An arginine on a helix of bacterial acylneuraminate cytidylyltransferase sits at the centre of this binding site, offering both a charged tip and a hydrocarbon stem. Facing it is a 65-residue minibinder. Every structure and outcome here comes from computation, and no affinity has been measured.

Target sequence: MNTVAIIQARMSSTRLPGKVMKKLVDRSVLAHVVNRLQASRTLDAVVVATTDNAVDDVIAAEARRYETGVYRGSEADVLGRYRDAAREFAAEVVVRITSDCPLLDPELVDLMVRKFFSYPVVDYLSNTLERTYPRGLDVEIFTRKALETAFQQAHEPFEREHVTPYIYQHEDVFSLVSQTQDIDHSNCRWTLDTADDWQFMEAVYGHLYRSGQLFTTADVLELLRRRPEIGLLNVEVRQKKLEDGH

Starting binder: MRLPFPLPEGFNDPDSEDGFSDAELDQVLRVMLAIRRSGSASSEESERYFARWRAALDRAAAARR

That arginine is the target's Arg114. Its helix continues through Phe117 and Ser118 into a loop carrying Tyr119 and Pro120, and the binder lays two helices against this stretch. All swaps are in the binder, and each mutant is built on and compared with the incumbent, the best design so far.

## Positions 36 and 50

What does p.Arg36Met/p.Phe50Gln do? It is predicted to impair binding severely, leaving no reliable pose. In the incumbent, Arg36 on helix 1 hydrogen-bonds to the target's Tyr119 backbone, while Phe50 on helix 2 covers the target's Ser118 and Pro120. Methionine cannot donate that bond and glutamine lacks the ring, so either could be responsible.

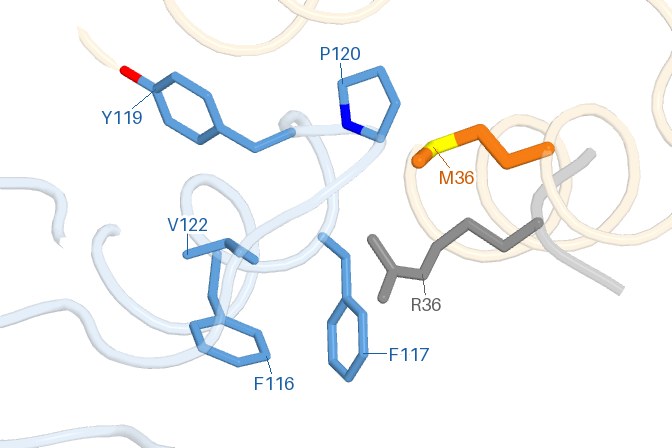
The p.Arg36Met swap, with the old side chain gray, the new one orange, and target residues including Phe117 and Tyr119 blue. Here and below, any dashes link polar atoms that lie close in one sampled model; the text counts only contacts that most of the models share.

## Position 26

How does p.Asp26Arg fare? Predicted binding is greatly reduced. Asp26 on helix 1 forms salt bridges with the target's Arg41 and Arg114. The mutant cannot be placed confidently, but a positive charge here probably turns attraction into repulsion.

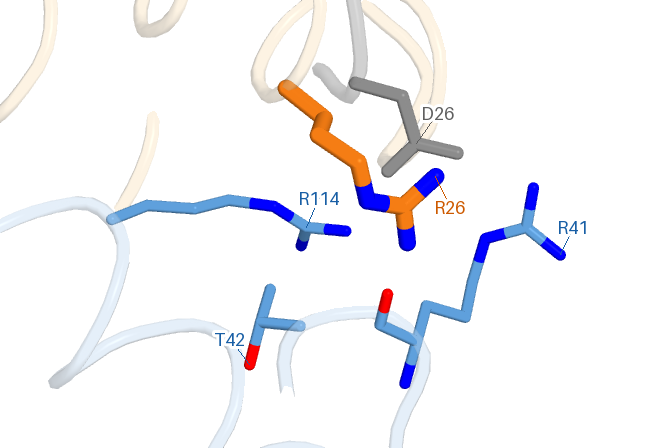
The p.Asp26Arg swap beside target Arg41 and Arg114, overlaid on the incumbent's pose.

## Positions 25 and 36

What follows from p.Leu25Ile/p.Arg36Glu? The modelled interface deteriorates sharply, and its geometry becomes uncertain. Isoleucine reshapes a helix 1 side chain that rests on the target's Arg114. Glutamate cannot donate a hydrogen bond to a backbone carbonyl as arginine can, which may contribute.

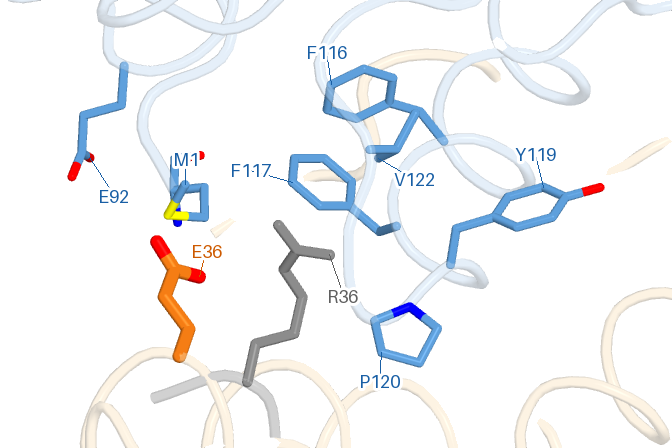
An overlay of p.Arg36Glu near target Glu92, Phe117 and Tyr119.

## Positions 25 and 54

What about p.Leu25Met/p.Arg54Ala? Predicted binding is reduced, with no dependable placement. Arg54 on helix 2 hydrogen-bonds to the target's Ser118 backbone and leans on its Tyr119. Alanine is probably too short for either role, though methionine may share the blame.

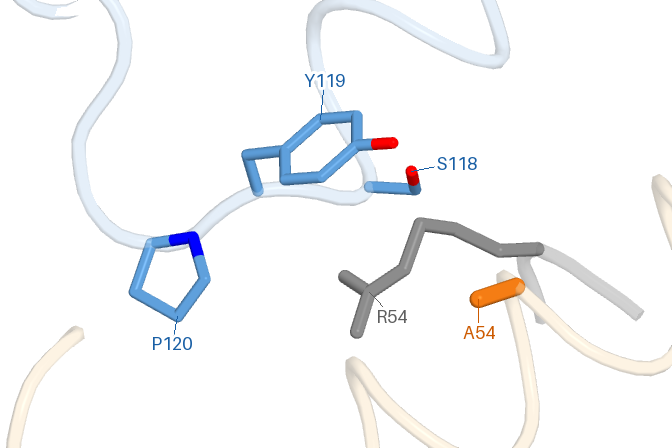
The p.Arg54Ala swap beside target Ser118, Tyr119 and Pro120.

## Positions 47 and 58

How does helix 2 respond to p.Glu47Trp/p.Asp58Tyr? The pair is predicted to impair binding heavily, and no clear pose emerges. Glu47 only grazes the target's Pro120, whereas Asp58 pairs with the target's Lys115. Losing that salt bridge is a plausible cause, as is the added bulk.

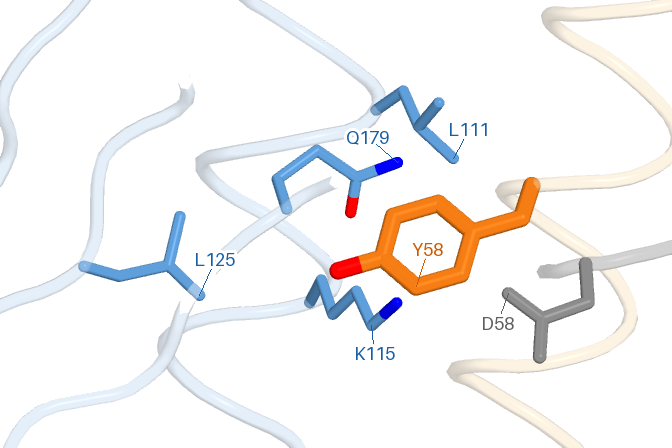
An overlay of p.Asp58Tyr near target Leu111 and Lys115.

## Glutamine at 25, alanine at 36

Where does p.Leu25Gln/p.Arg36Ala rank? Its predicted binding falls far below the incumbent's, without a trustworthy pose. Glutamine makes a hydrophobic contact polar, and alanine removes the binder's long reach to the target's Phe117 and Tyr119. Their costs cannot be separated.

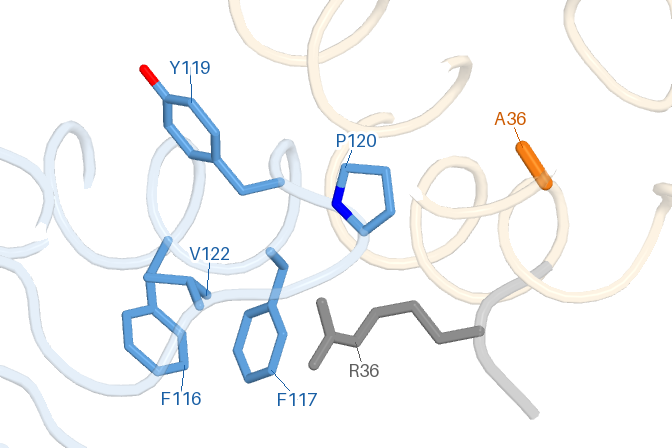
The p.Arg36Ala swap superposed near target Phe116, Phe117 and Tyr119.

## Positions 29 and 50

What happens with p.Leu29Asp/p.Phe50Met? The modelled interface deteriorates badly, leaving the binder's position unresolved. Leu29 on helix 1 nestles against the target's Arg114 and Phe117. Aspartate would probably be costly to bury there despite the nearby arginine, while methionine lacks the flat face of Phe50.

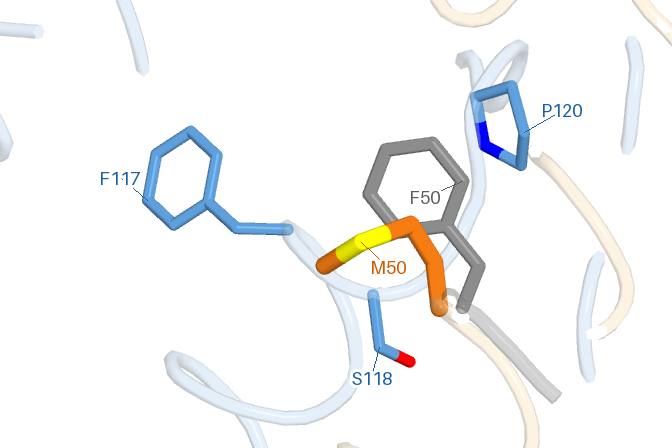
An overlay of p.Phe50Met against target Phe117, Ser118 and Pro120.

## Valine at 36, tryptophan at 50

What is the effect of p.Arg36Val/p.Phe50Trp? Predicted binding is steeply reduced, and the pose is unreliable. Valine's side chain cannot hydrogen-bond to the target's backbone. Tryptophan stays aromatic but may crowd the target's Pro120, something this paired test cannot establish.

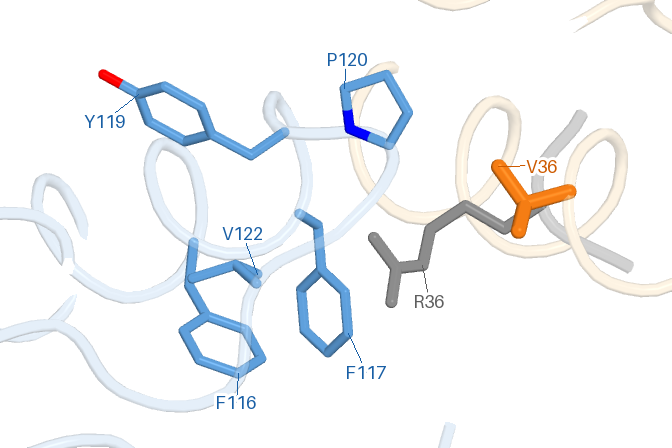
The p.Arg36Val swap superposed near target Phe117, Tyr119 and Pro120.

## Positions 29 and 54

How does p.Leu29Met/p.Arg54Asn compare? It is predicted to improve binding and becomes the incumbent. Met29 keeps leucine's contacts with the target's Arg114 and Phe117, while Asn54 hydrogen-bonds to the target's Lys115, Ser118 and Tyr119. A compact amide may suit this helix end, though neither swap is tested alone. Elsewhere, binder Arg36 gains a bond to the target's Phe117 backbone, and binder Leu33 leaves the target's Met1.

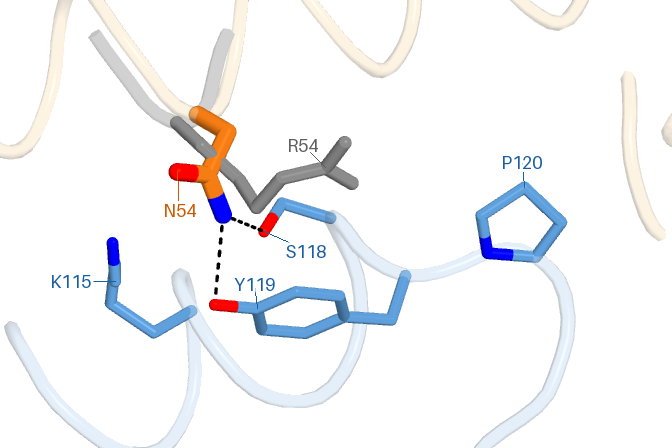
The p.Arg54Asn swap among target Lys115, Ser118 and Tyr119.

## Positions 25 and 41

What does p.Leu25Phe/p.Ala41Met bring? The modelled interface deteriorates. Phe25 lies against the target's Arg114 as leucine does, and the binder's loop position 41 has no stable contact before or after. The contacts do not explain the decline.

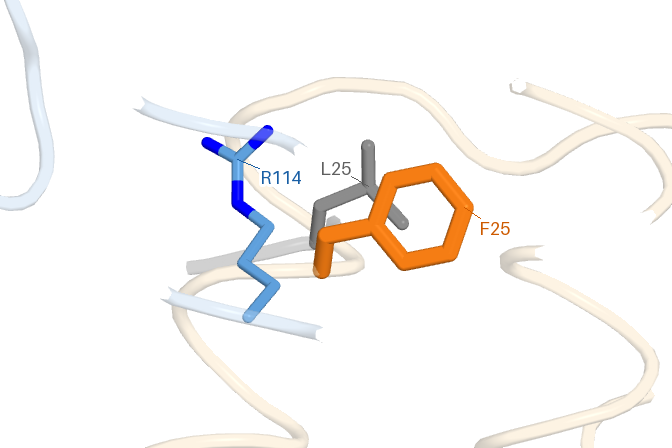
The p.Leu25Phe swap next to target Arg114.

## Positions 50 and 53

What comes of p.Phe50Leu/p.Trp53Phe? Predicted binding is greatly reduced, with no convincing pose. Trp53 on helix 2 rests on the target's Arg114 and Ser118 and hydrogen-bonds to that arginine's backbone. Shrinking these neighbouring side chains together removes a donor and may loosen the packing.

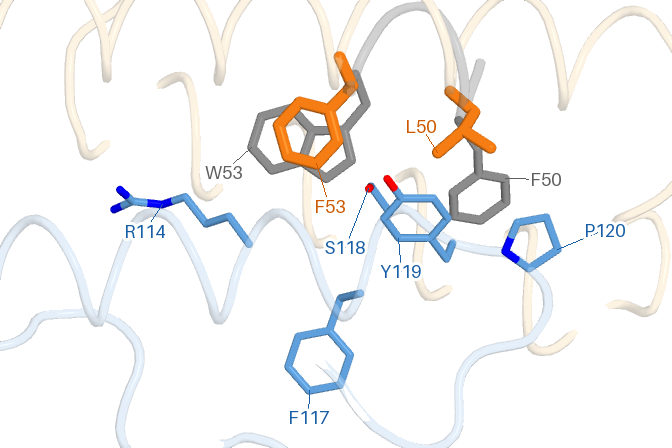
The p.Phe50Leu/p.Trp53Phe swaps facing target Arg114, Ser118 and Pro120.

## Positions 53 and 58

And p.Trp53Gln/p.Asp58Tyr? This mutant is predicted to impair binding severely and cannot be positioned reliably. It gives up both the ring over the target's Arg114 and the charge facing its Lys115, and either loss could matter.

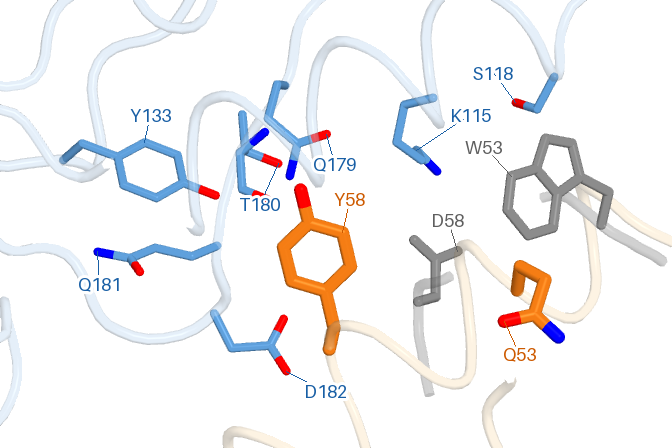
An overlay of p.Trp53Gln/p.Asp58Tyr near target Lys115 and Ser118.

## Position 53

What does p.Trp53Phe do alone? The modelled interface improves, and the swap is carried forward. Phe53 still covers the target's Arg114 and Ser118, so tryptophan's hydrogen bond appears dispensable. The smaller ring may let helix 1 settle closer: binder Asp22 now touches target Arg114, and binder Met29 reaches target Val113. Binder Arg36 also shifts a backbone bond from the target's Phe117 to Phe116. This implicates Leu50, alone or in combination, in the decline with p.Phe50Leu/p.Trp53Phe.

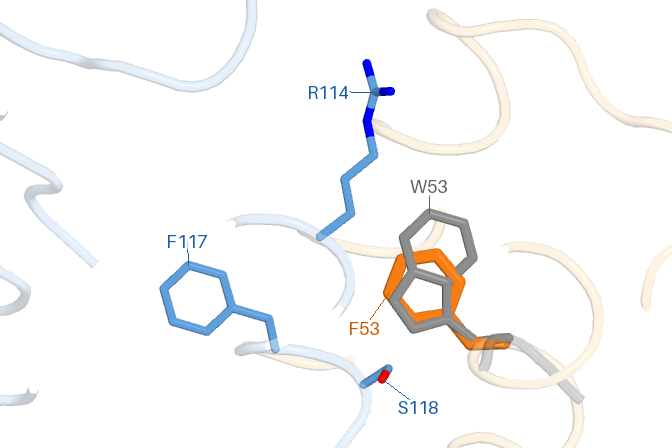
The p.Trp53Phe swap against target Arg114, Phe117 and Ser118.

## Positions 41 and 50

How does p.Ala41Thr/p.Phe50Glu turn out? Predicted binding is sharply reduced, and the arrangement is uncertain. In this incumbent, Ala41 touches the target's Pro120, and Phe50 spans the target's Phe117 through Pro120. Glutamate probably sits poorly where a hydrophobic ring lay, and threonine may add crowding.

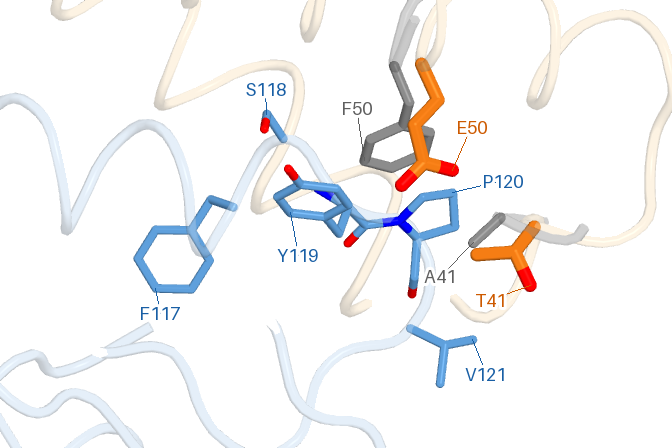
The p.Ala41Thr/p.Phe50Glu swaps superposed near target Ser118, Tyr119 and Pro120.

## Positions 33 and 65

What results from p.Leu33Lys/p.Arg65Leu? Predicted binding is improved, making this the incumbent. Lys33 on helix 1 retains contact with the target's Phe117, presumably through its hydrocarbon stem, but drops the contact Leu33 had regained with the target's Met1. At the binder's tail, Leu65 gives up a salt bridge to target Asp182 and contact with target Ile183. Binder Asn54 gains packing against target Ser118, but these changes, mostly losses, do not readily explain the improvement.

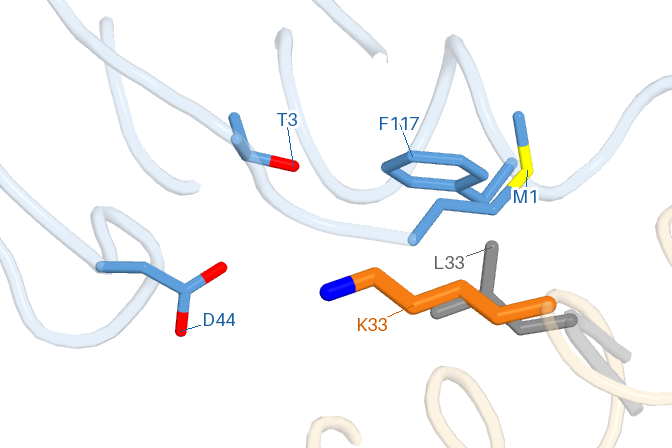
The p.Leu33Lys swap near target Met1, Asp44 and Phe117.

## Positions 36 and 54

Where does p.Arg36Asn/p.Asn54Ile lead? The modelled interface deteriorates. Asn36 merely brushes the target's Tyr119 and Pro120, without arginine's backbone bonds. Ile54 touches the target's Ser118 and Tyr119 but cannot replace asparagine's hydrogen bonds. Packing elsewhere is both gained and lost, so the missing polar contacts seem the likelier cause.

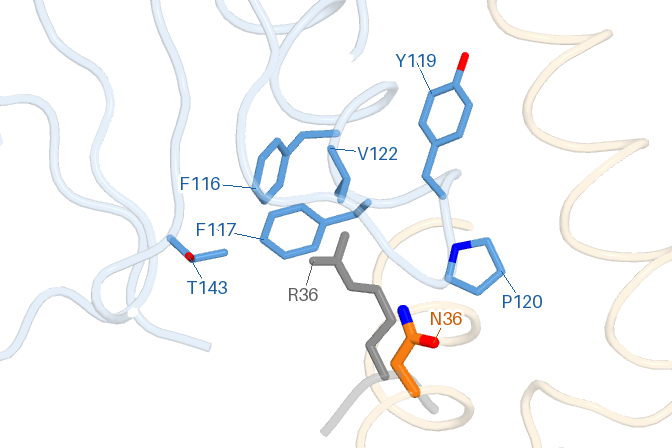
The p.Arg36Asn swap beside target Phe116, Tyr119 and Pro120.

## The resulting design

The best design overall carries p.Leu29Met/p.Leu33Lys/p.Trp53Phe/p.Arg54Asn/p.Arg65Leu, and its predicted binding is greatly improved over the start.

Final sequence: MRLPFPLPEGFNDPDSEDGFSDAELDQVMRVMKAIRRSGSASSEESERYFARFNAALDRAAAARL

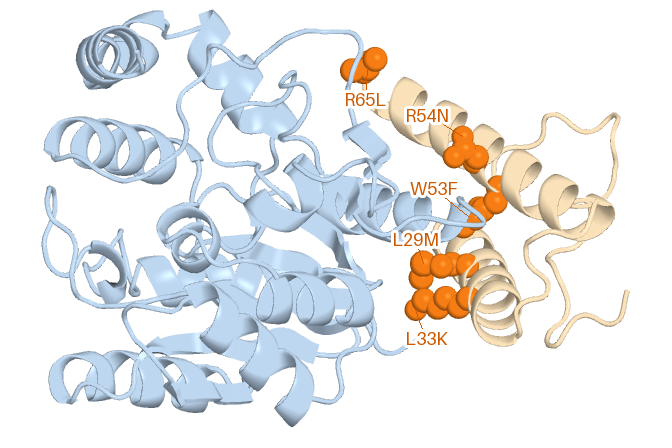
The final complex, with the target pale blue, the binder pale orange, and side chains that differ from the start as orange spheres.

## What the target wants

The predictions favor a hydrophobic centre on the binder, with Met29, Phe50 and Phe53 covering the target from Val113 to Pro120 and Leu57 alongside. At position 53, phenylalanine outranks tryptophan in a direct comparison. Every mutant replacing Phe50 fares far worse, although each carries another swap.

Around that centre, they favor acids facing the target's basic residues. Binder Asp26 pairs with target Arg41 and Arg114, binder Asp22 with target Arg114, and binder Asp58 with target Lys115. Where the target's helix ends, they favor hydrogen bonding, from a long arginine at binder position 36 and a compact asparagine at 54. Binder Arg37 and Arg64 add salt bridges to target Glu92 and Glu107, respectively, though neither is varied.

The clearest thing to avoid is a positive charge at binder position 26. With the weaker evidence of paired swaps, the predictions also disfavor acids at 29 or 50, replacing Arg36, losing the ring at 53 or the acid at 58, and alanine or isoleucine at 54. No mutant that changes Leu25 improves predicted binding, so leucine remains the best-supported choice there.